User: I am looking at a minibinder against PTS lactose/cellobiose transporter subunit IIA from Peptostreptococcaceae.

Target: MSKAKELIIESKNTIQNAHKYQTELIQNEAMGNKTEMSVILVHSQDHLMDAINFQQLAEEFIDVYERLEKIESKLY

Starting binder: SPTEEKLYNAIQASFIAEVKVYAAAAALVDEELGELAEEVVEEMERIAEEEDDEEEILRKMMELLSKLGF

Predicted complex (target, then binder):
Amino acid sequence: MSKAKELIIESKNTIQNAHKYQTELIQNEAMGNKTEMSVILVHSQDHLMDAINFQQLAEEFIDVYERLEKIESKLY
Amino acid sequence: SPTEEKLYNAIQASFIAEVKVYAAAAALVDEELGELAEEVVEEMERIAEEEDDEEEILRKMMELLSKLGF
């Protein structure tokens, strides 16, 4: 359980970094420095969106499992 | 170039982020799968630090993603 929490914290930081880099590309385009679009860039954005959504679900699953462990420990 | 560097950073960080989330979720339900996913993350981070050829880094990361079924 503590390992999963540690990995969730690390994943949030990695998502923030990836989002920062994607935002910088958008800001550069707004300043006139367009990035050439590529299939691999689009594919990486798909992975980032999946990571964002999955990370939110994983946090909720951790909360549920922690509550179950506490309830079960009180029953025995 | 600075613009190309930002592009490669965005792509690399996005790939790493998904596997880290996958490893976190896997660690909850399947210890072996969680350990496998962590090994993949460590290898991706190693490649990003050790390789200088950005296109080769991406190629190797795509291979690692496919090992997990991505």

Where does the binder sit?

Expert: Its first helix lies along the target's helices, running from target Y21 and L41, past H47, to F54 and L7. Its other two helices touch the edges of this site. All structures and effects on binding here are computed, not measured.

User: What does K6→A/A10→I do to the binder?

Expert: Predicted binding is unchanged. Both new residues, in the first helix, rest against target L25, while binder S14 loses its hydrogen bond to target Q22. The starting design remains the current lead.

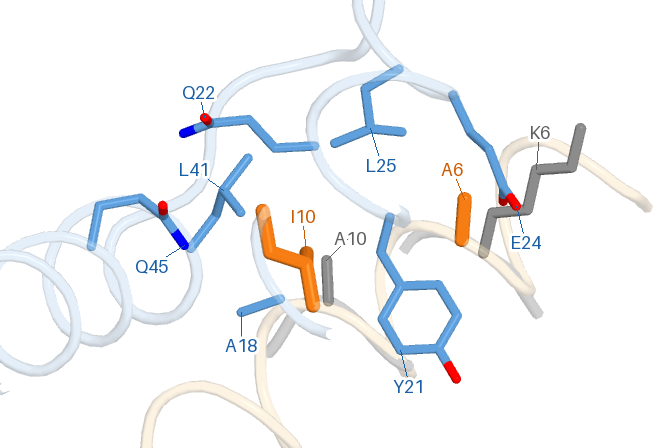
K6→A/A10→I near target Y21, Q22 and L25, with old side chains gray, new ones orange and target residues blue. In every panel, a dashed line is a polar contact in that particular model; the description keeps to bonds found in a majority of the models.

User: And A10→I alone?

Expert: Predicted affinity again holds level. Isoleucine reaches target S44 and L48, but binder I11 loses target I40 and L41, possibly an even trade.

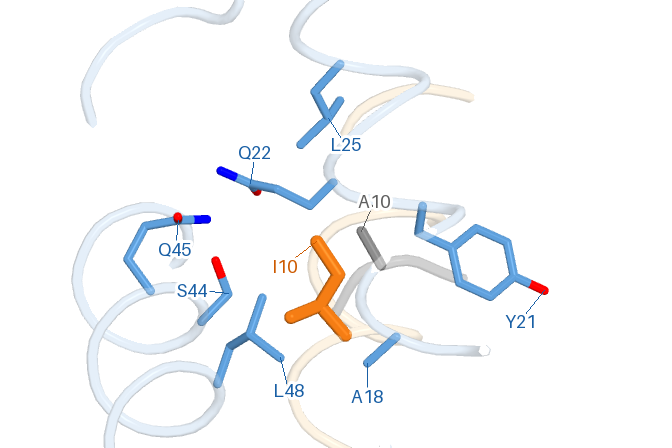
A10→I among target Y21, Q22, S44 and L48.

User: What about A10→M?

Expert: It is predicted to boost binding and becomes the current lead. Methionine keeps target Y21 and Q22 and adds L25 and Q45, while binder S14 switches its hydrogen bond to target Q45. A flexible chain may fit here better than isoleucine, which branches beside the backbone.

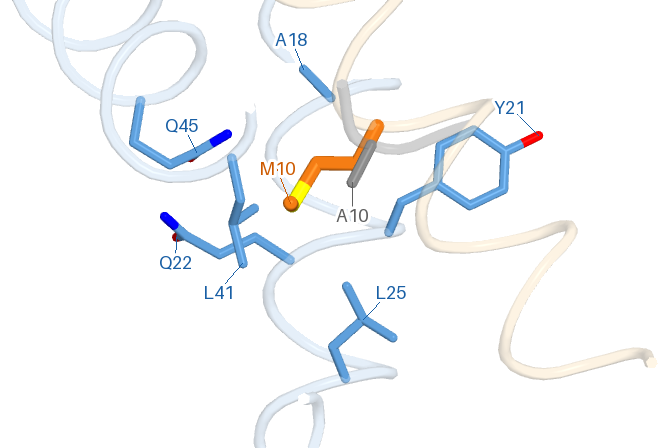
A10→M among target Y21, Q22, L25 and Q45.

User: How does F15→L fare?

Expert: It comes out behind in the prediction. Midway along the first helix, phenylalanine covers target H43, S44 and H47, whereas leucine reaches only H47. Binder S14 also loses its bond to target Q45, which may contribute.

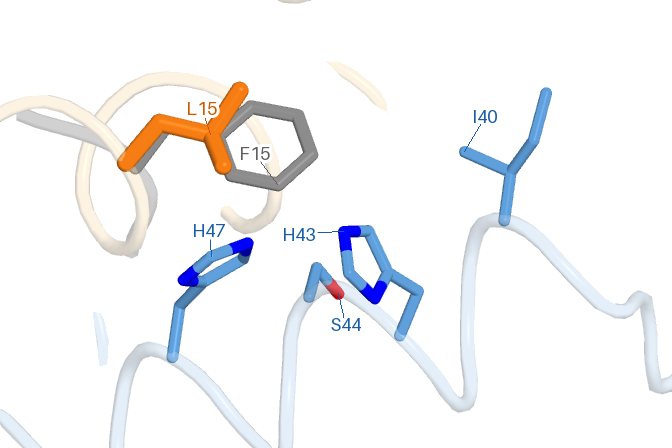
F15→L beside target H43, S44 and H47.

User: And A27→S/L65→M?

Expert: Predicted affinity rises, and both substitutions carry forward. In the third helix, methionine settles against target H47, which leucine only grazed, while serine loosens the contact with target A4. The added packing is a plausible cause, but neither substitution is tested alone.

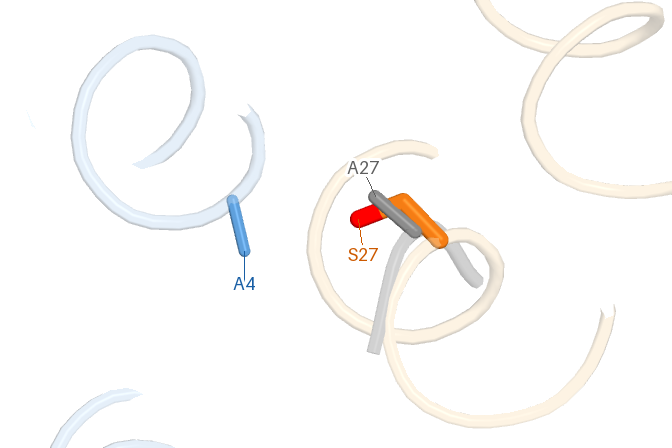
A27→S beside target A4.

User: What happens with M10→P?

Expert: Predicted affinity falls sharply. Proline keeps only target Y21, giving up Q22, L25 and Q45, and binder K6 loses its salt bridge to target E24. Lacking a backbone amide hydrogen, proline probably distorts the main binding helix.

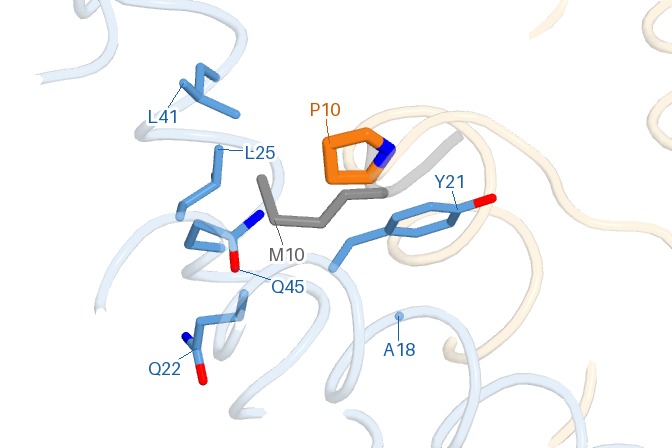
M10→P among target Y21, Q22, L25 and Q45.

User: And I16→T?

Expert: Predicted binding is unchanged, so isoleucine stays. Either side chain touches target T14, suggesting that this contact tolerates a smaller, more polar residue.

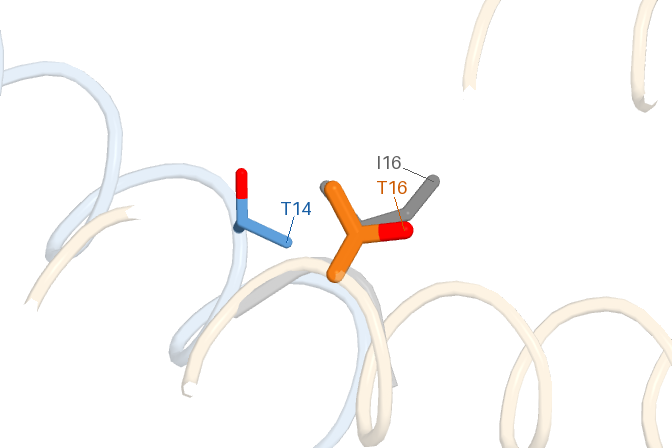
I16→T beside target T14.

User: What does E38→P do?

Expert: It is predicted to diminish binding greatly. From the second helix, glutamate lies against target K3 and L7 and forms a salt bridge with K3. Proline holds neither contact and may also disrupt its own helix.

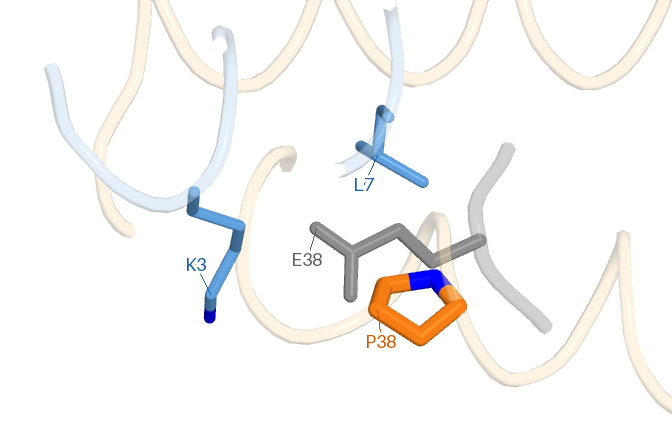
E38→P near target K3 and L7.

User: How about L7→K?

Expert: This variant comes out ahead in the prediction and becomes the current lead. Lysine keeps target T35 and L41, presumably through its hydrocarbon stem, but loses L25, while binder M10 gains target L41. These contacts do not clearly explain the improvement.

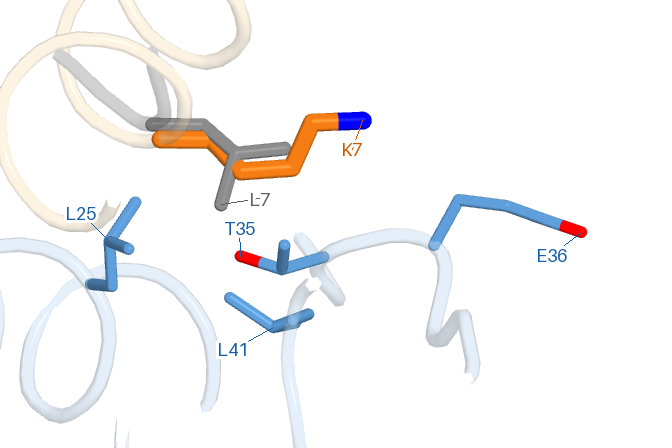
L7→K near target L25, T35, E36 and L41.

User: And T3→N/E18→K?

Expert: Predicted binding is improved, and both are kept. At the start of the first helix, where threonine made little contact, asparagine touches target L25 and hydrogen bonds to N28 and the N33 backbone. Lysine preserves glutamate's hydrogen bond to target H47 and replaces a like-charge pairing with target D50 by a salt bridge. Either substitution could account for the gain.

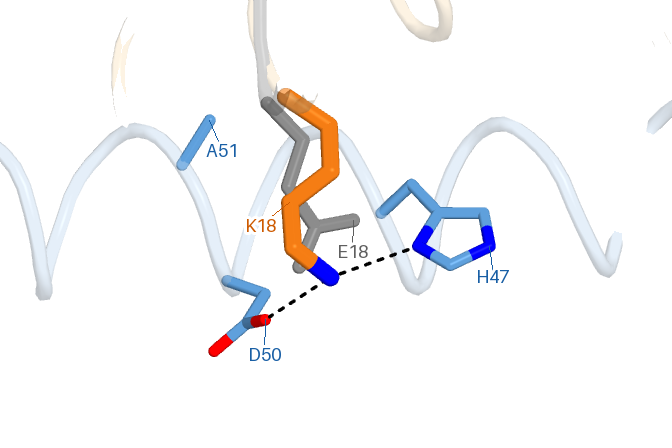
E18→K beside target H47 and D50.

User: What about N9→K/A13→L/A25→F/F70→L?

Expert: Predicted affinity rises, and all four join the current lead. Leucine at 13 extends from target A18 to T14, N17 and Y21, and phenylalanine at 25 adds target A58 to F54. Meanwhile, position 9 loses its hydrogen bond to target Y21, and position 70 largely leaves target H47. Filling space around the two alanines may outweigh those losses, though the effects cannot be separated.

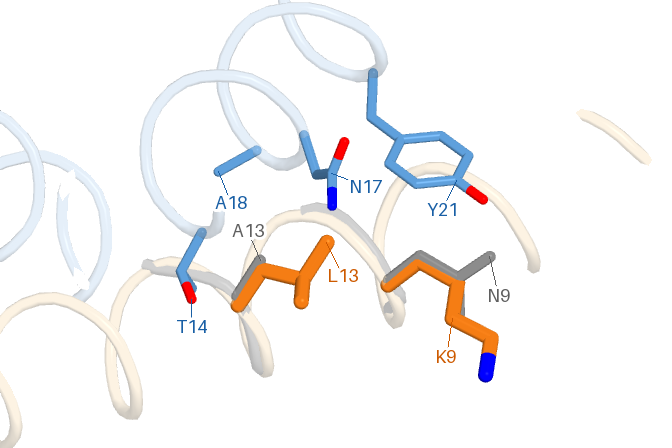
N9→K/A13→L near target T14, N17, A18 and Y21.

User: How does K6→R/K9→I/L13→Y/E38→W compare?

Expert: It draws level in the prediction and is not kept. The first three positions retain their partners. Tryptophan touches target L7 and E10 but gives up the K3 salt bridge, while binder K20 gains one with target E10. This suggests that proline's cost at 38 involves more than lost charge.

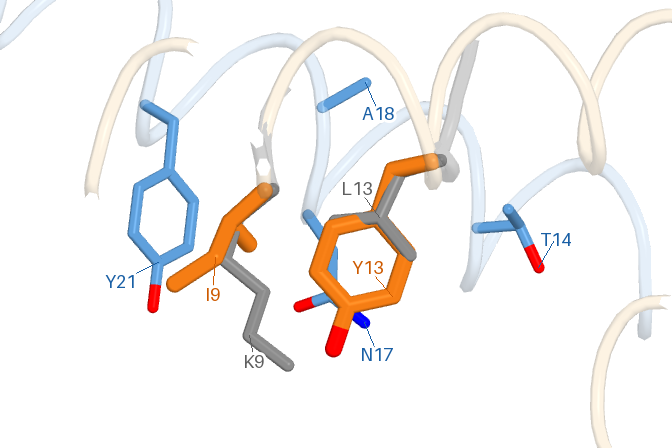
K9→I/L13→Y near target T14, N17, A18 and Y21.

User: And M10→L/F15→N?

Expert: Predicted binding is unchanged, so the current lead stands. Leucine keeps target Q22 and Q45 and gains A18, but loses Y21, L25 and L41. Asparagine only brushes target S44 and H47, which phenylalanine covered. The contacts do not explain why these losses are tolerated.

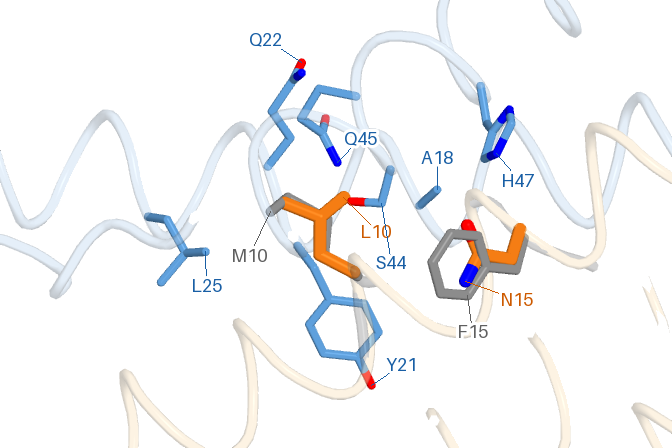
M10→L/F15→N near target Q22, S44, Q45 and H47.

User: What does A17→G do?

Expert: Predicted affinity stays about the same, and alanine remains. Removing the methyl group weakens contact with target T14, while binder K18 picks up target A51, perhaps compensating.

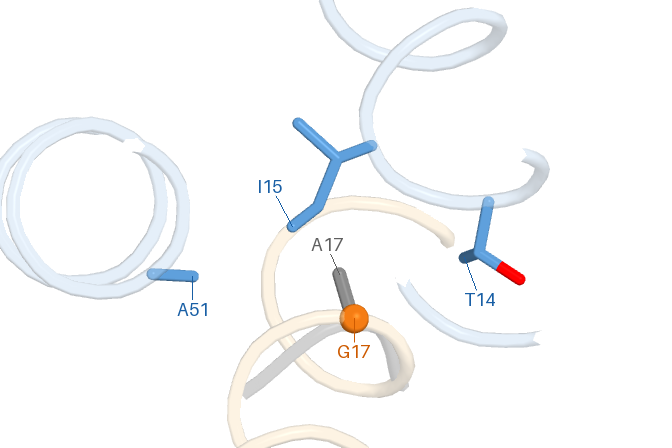
A17→G near target T14, I15 and A51.

User: And F25→Y?

Expert: The prediction is a tie, leaving phenylalanine in place. Tyrosine keeps target F54 and A58, hydrogen bonds to their backbone and reaches F61. The cost of taking its hydroxyl out of water may cancel those additions.

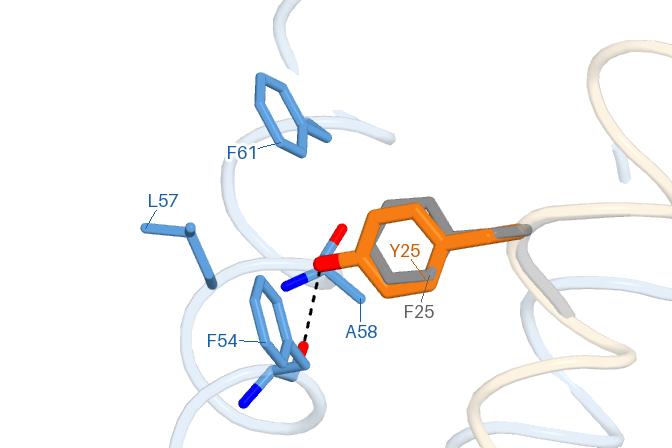
F25→Y beside target F54, A58 and F61.

User: What does F15→L do on the current lead?

Expert: This time predicted binding is unchanged, and phenylalanine stays. Leucine loses target H43 but now holds S44 as well as H47. Its earlier penalty seems to depend on the surrounding interface.

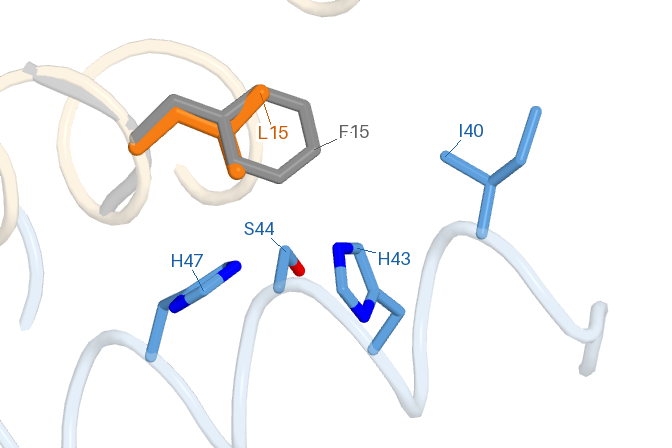
F15→L near target I40, H43, S44 and H47.

User: How about K9→N/S27→A?

Expert: Predicted affinity holds steady, so neither reversion is adopted. Asparagine restores the hydrogen bond to target Y21, and position 27 still only skims target K3, A4 and L7. The earlier gains therefore probably owe more to the substitutions that accompanied N9→K and A27→S.

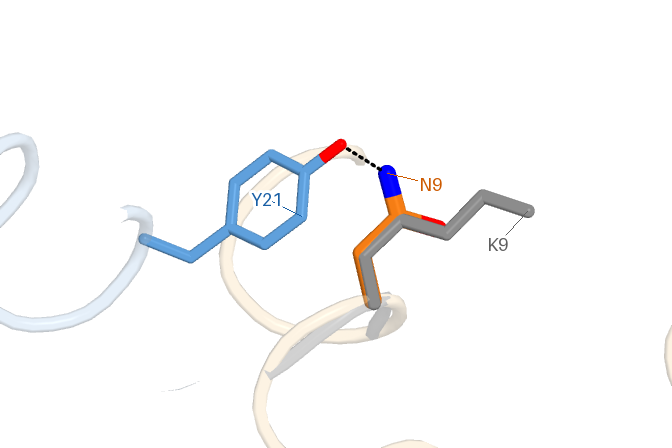
K9→N beside target Y21.

User: And K9→R/V21→M/A24→N/S27→D?

Expert: Predicted binding is greatly reduced. Positions 9, 21 and 24 keep their partners, and aspartate makes no lasting contact. Elsewhere, binder S14, K18 and A23 lose packing against target L48, D50 and L7, respectively. Methionine may crowd target A51, F54 and Q55, or polar asparagine may suit target L7 and I8 poorly, but no single substitution can be blamed.

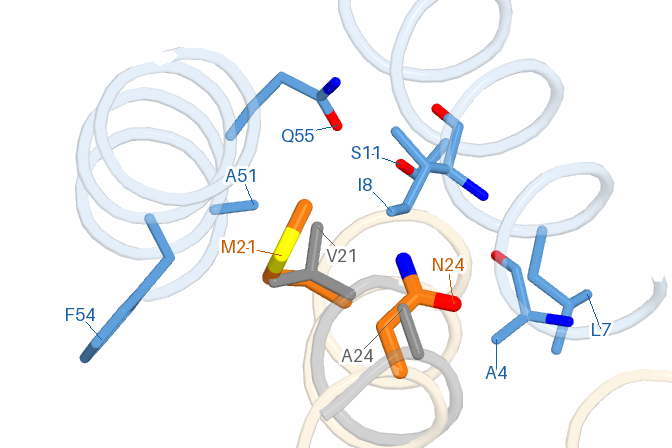
V21→M/A24→N near target L7, I8, A51, F54 and Q55.

User: Which design is best overall?

Expert: The one carrying T3→N/L7→K/N9→K/A10→M/A13→L/E18→K/A25→F/A27→S/L65→M/F70→L. It comes out far ahead of the start in the prediction, with a confidently modelled interface.

Final binder: SPNEEKKYKMIQLSFIAKVKVYAAFASLVDEELGELAEEVVEEMERIAEEEDDEEEILRKMMELMSKLGL

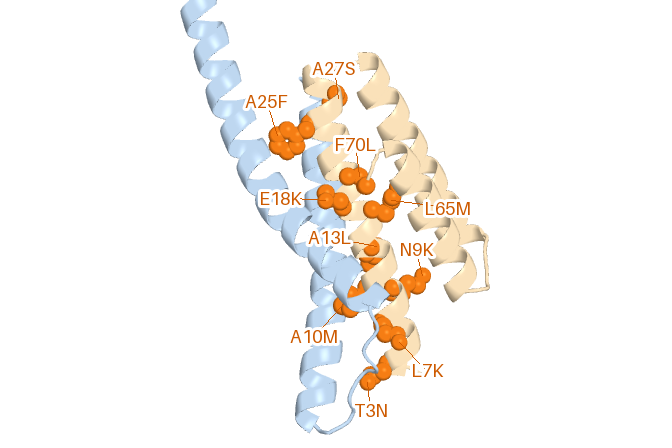
The final complex, with the target pale blue, the binder pale orange and side chains that differ from the start as orange spheres.

User: What does this target want from a binder?

Expert: The predictions favor one long helix with a largely nonpolar contact face. Methionine at binder position 10, against target Y21, Q22, L25 and Q45, helps on its own, as does lysine at 7. Support for leucine at 13, an aromatic ring at 25 beside target F54, and third-helix methionine at 65 against target H47 comes from combined substitutions. The same holds for two polar partners: asparagine at 3 for target N28, and lysine at 18 for target D50.

Binder positions 9, 16 and 17 tolerate some change, while tolerance at 15 depends on context. The predictions argue against proline at helical positions 10 and 38 and, less certainly, against combining larger or more polar residues at 21 and 24 with an acidic one at 27.